# Nanobody designs against an RNA-binding protein from Endozoicomonas montiporae

Target, an RNA-binding protein from Endozoicomonas montiporae: MSLSTDRKKHFRSLGHKLKPVVMVAGKGMTEGVVEEALRALTDHELIKVKFAVGDRDVKKAMIDELVKQTECELVQTIGNIALVYKENKDAKPNLSNVKSF

Starting nanobody, numbered sequentially along its chain: QVQLQESGGGLVQAGDSLRLSCTTSGSTSSIRAMGWFRQAPGEEREFGASILGERYTKYADSVKGRFTISRDNAKNTVYLQMNSLKAEDTAVYYCAATNLWVLTELEKYHYWGQGTQVTVSS

Backbone model:
Amino acid sequence: MSLSTDRKKHFRSLGHKLKPVVMVAGKGMTEGVVEEALRALTDHELIKVKFAVGDRDVKKAMIDELVKQTECELVQTIGNIALVYKENKDAKPNLSNVKSF
Amino acid sequence: QVQLQESGGGLVQAGDSLRLSCTTSGSTSSIRAMGWFRQAPGEEREFGASILGERYTKYADSVKGRFTISRDNAKNTVYLQMNSLKAEDTAVYYCAATNLWVLTELEKYHYWGQGTQVTVSS
């Protein structure tokens, strides 16, 4: 299920102030990284993931795997950072980056 | 454990096409990249082509535009379509696989087939 263009634009606006909370290094999309990403998505719904890799195609492959393993949606890529979203109806408003006013 | 089996090699004339196949078996779910490397007589094994994940491909300059790597996930098979073959393409072709997120680095590939001979006569 893909986000609408309007929701992506809104999420990009919200993501402007966010700092990466998940780091992916040369070991790639390990189980530990996936678990960390799932926890962050559960709490915050909208997060930045930073990929500390030099090869652009390796980065794209890792983003593809992140999306597949967590079932999140890719909102935006800027350099080595991916902004990703996964809805959690039960997320607390004070933790969610999309429910906070 | 991952096992790789190449097939499709043979003797062909310059200008011909040939398609190599590499079938994987065993614990394949952890495989991130697969590729083809080749070794000519008296030479070191060198990179030919690779595929990372589902769609990110890389080719050595010497084969770019003539060789195409592809995969069929339903058959656990990776193919190398070799067109416009030249005498310089004569080599043993090895299929290789890795659980690492890499494309071209020979020393990062952990699983290797036995190789299949491709001979291109002029």

The structures and binding effects described here are a prediction model's presumably sensible estimates, and none has been measured.

## The binder's CDR2 and CDR3 loops

Y56->H, in CDR2, is predicted to be harmless, with no real gain over the parent, which is the starting nanobody. The parent has no reliable placement on the target, whereas in this design H56 rests against the target's K60 and A61 and hydrogen bonds to its D64. Histidine offers a flat ring and a polar group, as tyrosine does, which may explain the even result. The substitution is not carried forward.

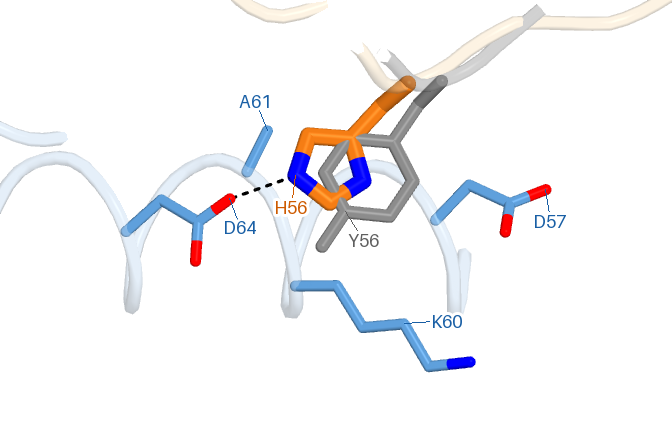
Y56->H near target D57, K60, A61 and D64, with the old side chain in gray, the new one in orange and target residues in blue. Here and below, any dashes link polar atoms that lie close in one sampled model; the text goes by what most predictions agree on, which may be fewer bonds.

L52->D, also in CDR2, is predicted to be harmful. It replaces a hydrophobic side chain with a short acidic one that is costly to shield from water. Neither design docks reliably, so no particular contact accounts for the loss.

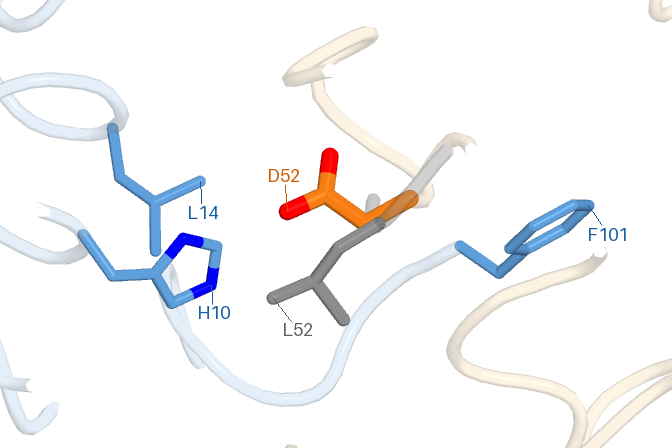
L52->D with the old binder laid onto the new pose, alongside target H10, L14 and F101.

For R55->F + W101->F, the predicted effect is neutral. CDR2 gives up a positive charge and CDR3 gets a smaller ring, but the binder's position remains uncertain. Each substitution could be harmless, or one could offset the other, and neither is kept.

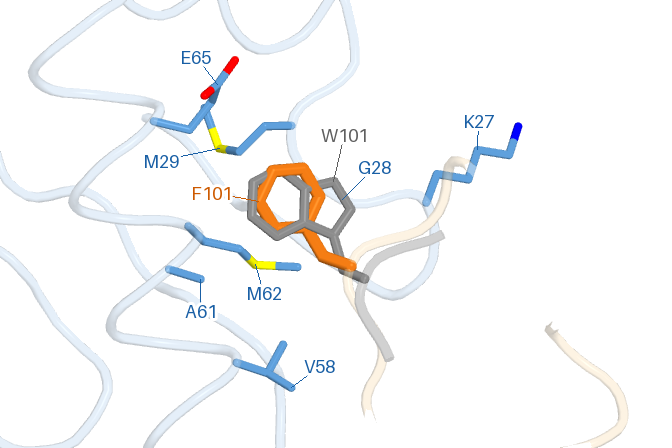
W101->F with target K27, G28, M29, V58, A61, M62 and E65.

Y56->K is predicted to harm binding. Unlike histidine, lysine gives up the ring for a flexible, charged chain. Ring shape may therefore matter at this position, though no dependable pose is available to confirm it.

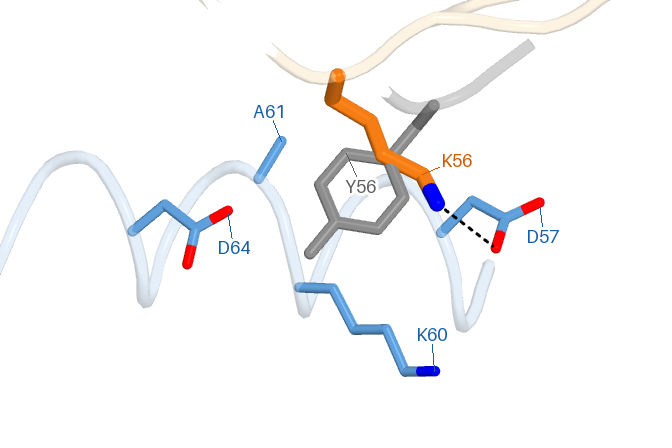
Y56->K beside target D57, K60, A61 and D64.

The CDR2 pair L52->V + Y56->L is also predicted to be harmful. Position 52 stays hydrophobic but shortens, while position 56 loses its ring and hydroxyl. The model settles on no interface, and the loss cannot be assigned to either substitution.

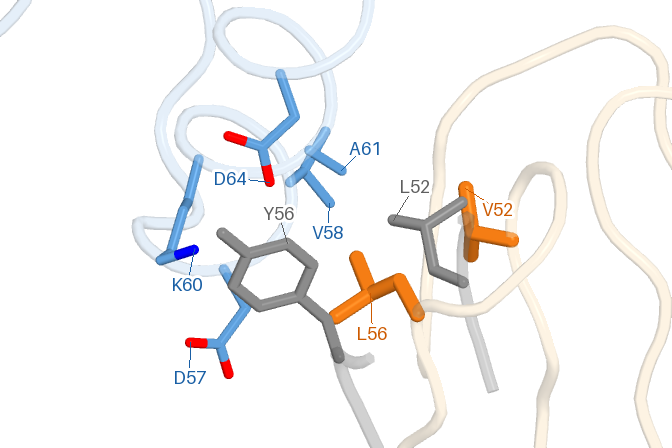
L52->V + Y56->L with target D57, V58, K60, A61 and D64.

With L52->S + L103->K, the prediction is again a harmful one. Leucines in CDR2 and CDR3 become polar and charged, respectively. Removing hydrophobic surface is a plausible cause, but there are no trustworthy contacts to show which loop suffers.

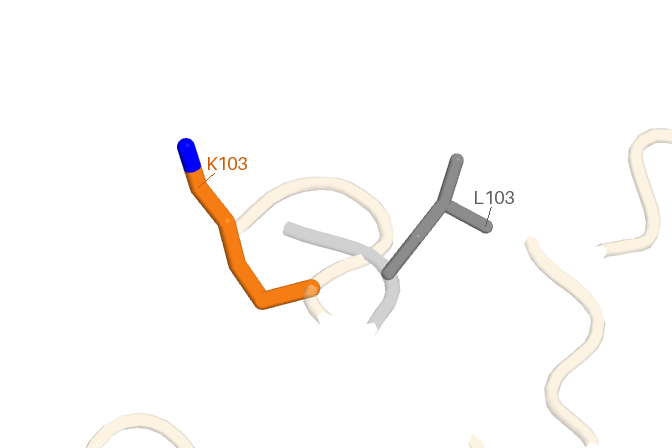
L103->K with the old binder laid onto the new pose and no target residue close enough to draw.

R55->W is predicted to be harmful. A long, flexible cation in CDR2 becomes a bulky, rigid ring, and the docking stays unresolved. Since the design containing F55 holds level, albeit with a second substitution, loss of the charge may not be the whole explanation.

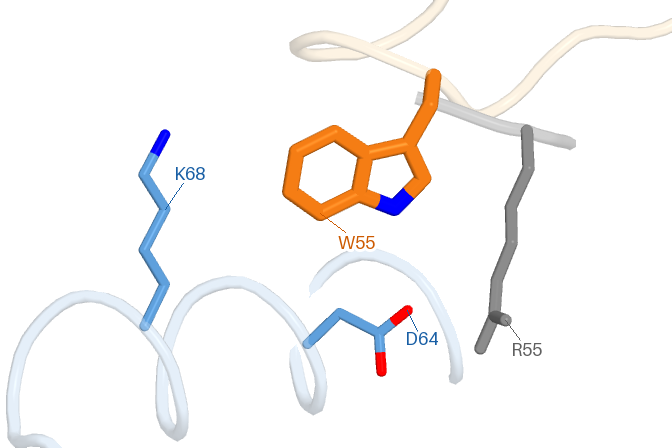
R55->W near target D64 and K68.

T57->I is expected to be harmless and brings no benefit, so it is set aside. This CDR2 side chain keeps its branching but loses its hydroxyl. No contact can be assigned with confidence to either residue.

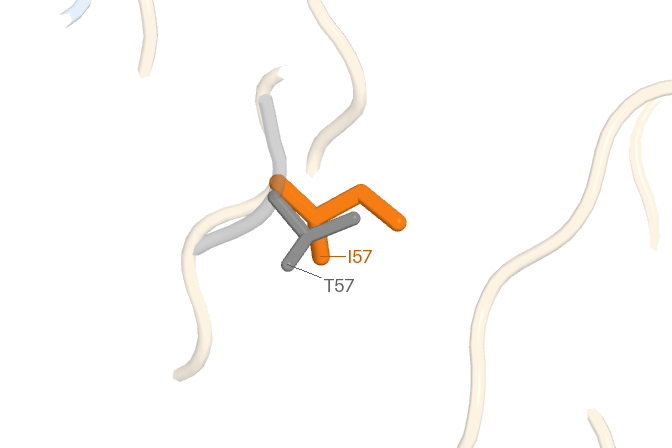
T57->I, with no target residue within drawing range.

On its own, L52->S is predicted to be harmful, so the earlier pair does not need L103->K to lose ground. Like aspartate, serine is smaller and more polar than leucine. That suggests a need for hydrophobic bulk at position 52, although the pose is too uncertain to identify a partner.

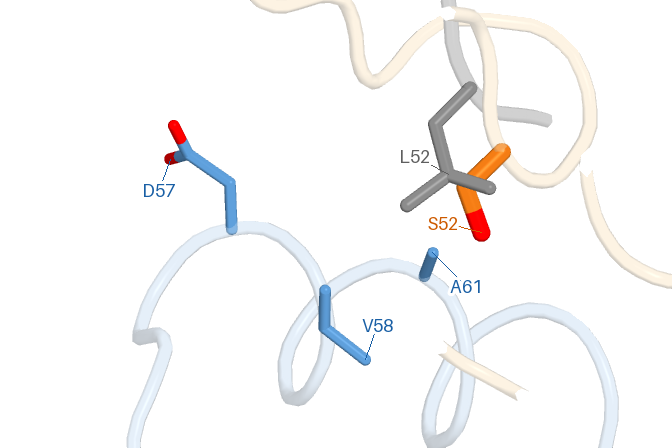
L52->S with target D57, V58 and A61.

Y56->W comes out as harmful in the prediction, again without a settled placement. A ring alone is evidently insufficient at position 56. Tyrosine and histidine may have a size, or a placement of the polar group, that tryptophan cannot match.

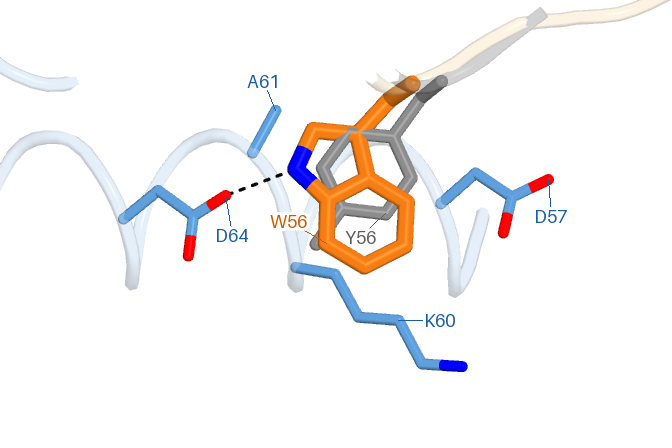
Y56->W next to target D57, K60, A61 and D64.

## The binder's CDR1 and position 52

R32->Y, in CDR1, is predicted to be harmless. Exchanging a positive charge for an aromatic ring neither improves the design nor anchors it on the target, and the parent keeps its arginine.

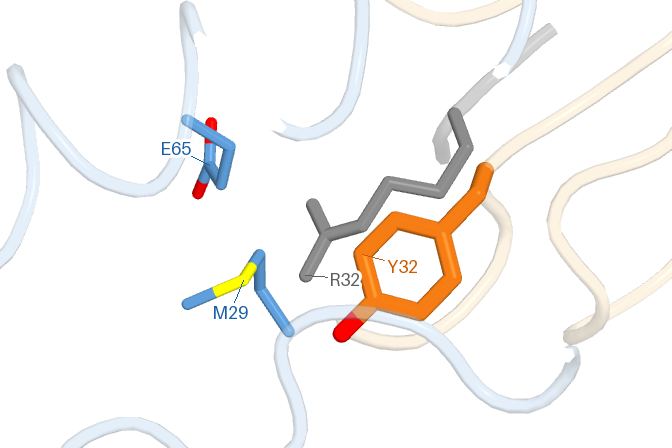
R32->Y near target M29 and E65.

L52->Y is predicted to be harmful, with no reliable contacts to explain why. Extra bulk does not help here any more than the smaller polar residues do. Taken together, the variants suggest that this CDR2 position prefers an aliphatic side chain of about leucine's size.

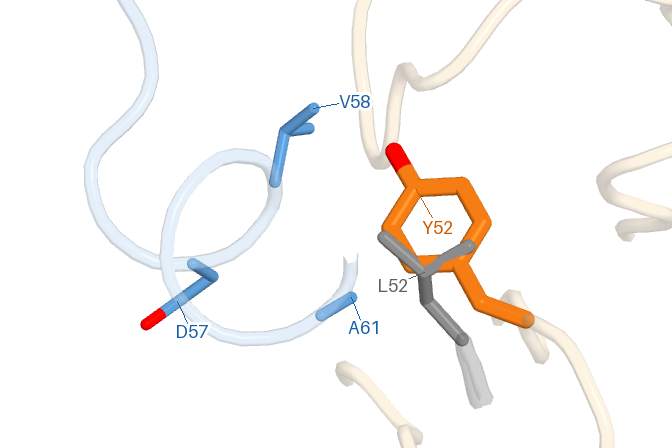
L52->Y beside target D57, V58 and A61.

R32->H makes no appreciable predicted difference, and the binding mode remains undefined. With both tyrosine and histidine tolerated, the charge at this CDR1 position seems to contribute little. The starting nanobody is still the parent.

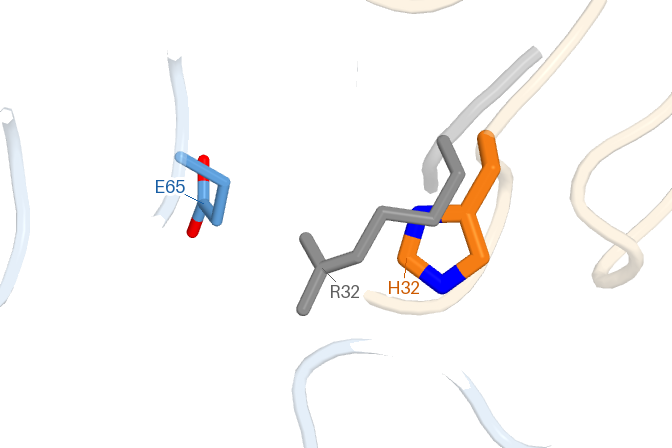
R32->H with target E65.

## The binder's CDR3 and the far end of CDR2

L103->F, in CDR3, is predicted to be helpful. Where the parent has no dependable pose, this design docks with F103 lying against the target's D55, D57 and V58, the last two in a helix. A broad, rigid ring can cover the valine and the carbon portions of the aspartates, and it may supply an anchor that leucine does not. This design becomes the parent.

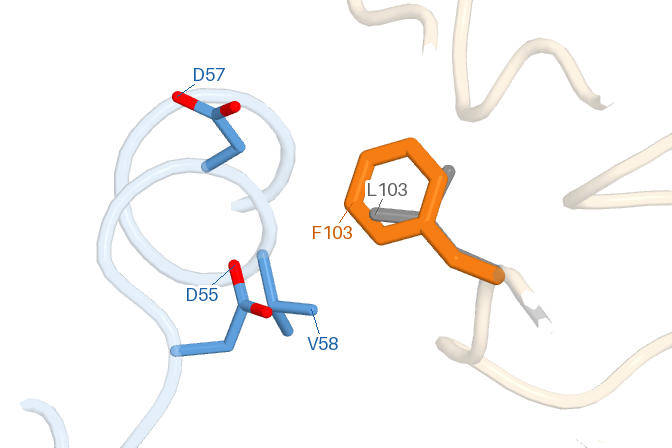
L103->F against target D55, D57 and V58.

K58->H is predicted to be very harmful. In the new parent, K58 of the binder's CDR2 forms a salt bridge with the target's D55, and with histidine the model can no longer place the binder with confidence. Histidine is shorter and mostly uncharged at neutral pH, so it probably lacks both the reach and the charge that this acidic patch calls for. K58 stays.

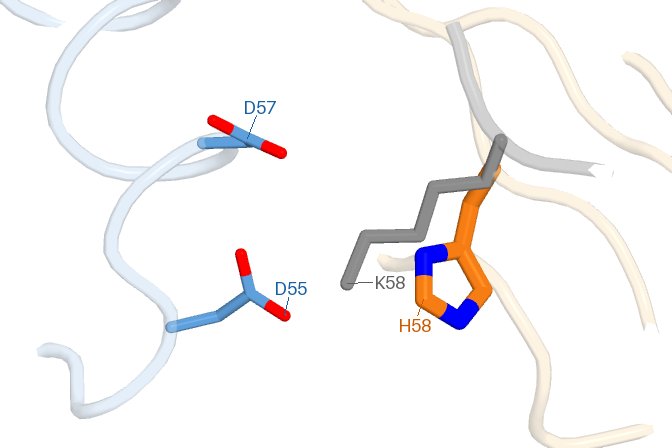
K58->H near target D55 and D57.

R55->H + Y56->D is predicted to be harmful as well. In the parent, the binder's R55 forms a salt bridge with the target's D64, while its Y56 lies along target D57, K60, A61 and D64 and hydrogen bonds to D64. The substituted design has no well-defined pose.

The pair removes a positive charge and a ring, and puts an acid where tyrosine faces two target aspartates. Lost packing and charge repulsion are both plausible causes, but the two substitutions cannot be judged separately. Neither is carried forward.

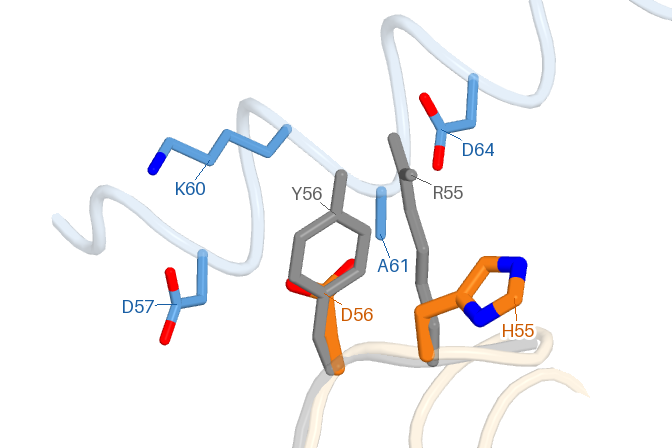
R55->H + Y56->D laid onto the parent's pose, with target D57, K60, A61 and D64.

## The middle of the binder's CDR2

G53->L + E54->D is predicted to be very helpful. The binder's G53 has no consistent contact with the target, whereas L53 leans on the helical target residue E65. At binder position 54, glutamate only grazes the target's K68, and the shorter aspartate makes no lasting contact.

The surrounding contacts shift too. The binder's R55 moves its salt bridge from target D64 to E65, and its Y56 gains a hydrogen bond to E65. In exchange, R55 comes close to the like-charged target K68, and the binder's L52 loses its packing against target V58 and A61.

The gain may come from CDR2 settling around E65, with leucine covering the glutamate's carbon chain while arginine and tyrosine provide polar partners. L53 makes the new direct contact, but D54 could influence the loop's shape, so the credit belongs to the pair. Both join F103 in the parent.

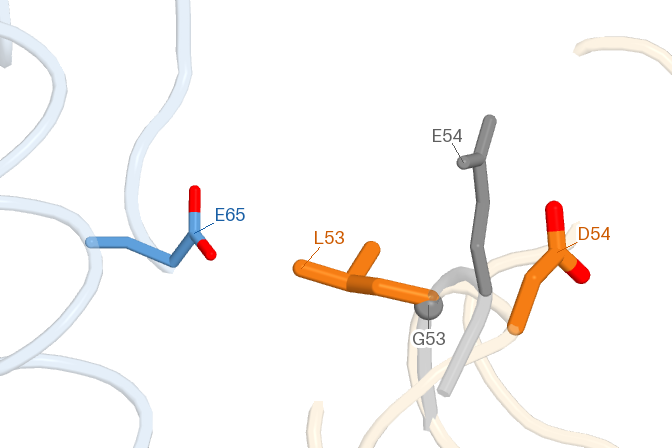
G53->L + E54->D with the old binder laid onto the new pose, beside target E65.

L52->I is predicted to be helpful. The parent's L52 only brushes the target's A61, and I52 has no persistent target contact, so direct packing does not explain the gain. Elsewhere, the binder's Y56 gains a hydrogen bond to the backbone of target E65 while losing the one to D64, and L100 in CDR3 comes to rest on the target's loop residue K27.

Isoleucine keeps leucine's size and hydrophobicity but branches closer to the backbone, which may help position the neighbouring loops. This fits the poor results with aspartate, serine and tyrosine, although those arise in the starting nanobody. The similarly branched but smaller valine appears only in a losing pair, so branching alone is not shown to suffice. I52 is kept.

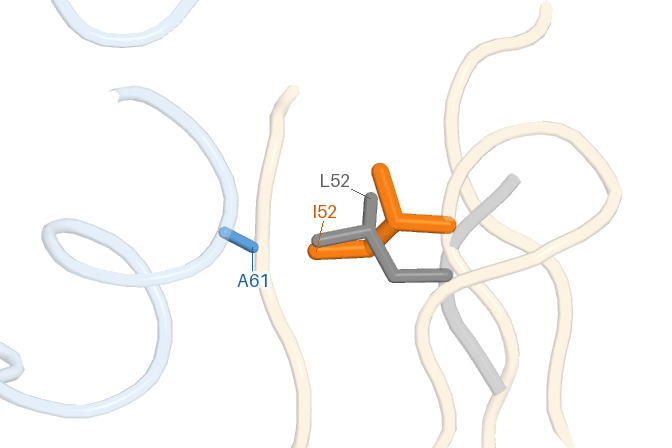
L52->I near target A61.

## What the target wants from a binder

The best design carries L52->I + G53->L + E54->D + L103->F. It is predicted to bind far better than the starting nanobody, and its modelled interface is confident.

Its sequence is: QVQLQESGGGLVQAGDSLRLSCTTSGSTSSIRAMGWFRQAPGEEREFGASIILDRYTKYADSVKGRFTISRDNAKNTVYLQMNSLKAEDTAVYYCAATNLWVFTELEKYHYWGQGTQVTVSS

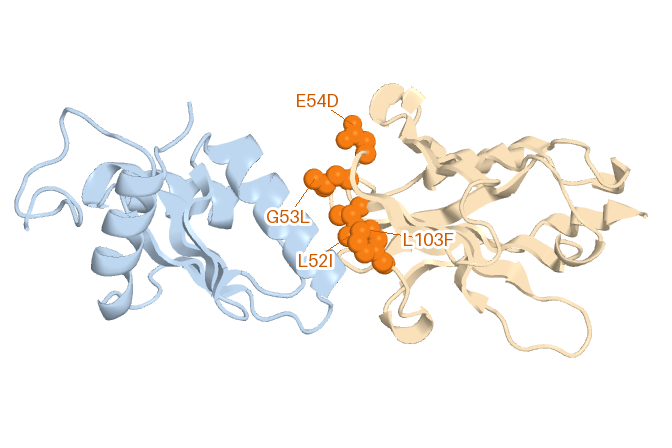
The whole final complex, with the target in pale blue, the binder in pale orange and the side chains that differ from the start as orange spheres.

The predictions favor a binder that covers the target's helical face from D57 to K68 and reaches the adjacent loop from G26 to M29. At the D57 end, they favor an aromatic ring at binder position 103, against target D57 and V58, and a long positive side chain at binder position 58. That lysine pairs with target D57 in the best design and with D55 in an earlier parent.

Farther along the helix, target E65 is the focus of CDR2. The favored arrangement has the binder's L53 against it, R55 in a salt bridge with it, and Y56 hydrogen bonding to it while also covering target A61 and D64. L53 is supported only in combination with D54, and R55 lies against the target's K68 despite their shared charge. Behind these contacts, binder position 52 does best with a medium-sized aliphatic residue, especially isoleucine.

CDR3 links the helix to the loop. The binder's L100 sits against target G26 and K27. Its W101 spreads over target K27, G28, M29, A61, M62 and E65, and hydrogen bonds to the backbone of G26 and K27. Hydrophobic side chains appear to suit both positions, though L100 is never varied and the one design with F101, a double substitution of the poorly placed starting nanobody, holds level.

The predictions argue against histidine at binder position 58, small polar residues or tyrosine at 52, tryptophan at 55, and lysine or tryptophan at 56. They also disfavor replacing R55 and Y56 together with histidine and aspartate. The substitutions tried at binder positions 32 and 57 offer no predicted gain in the starting nanobody.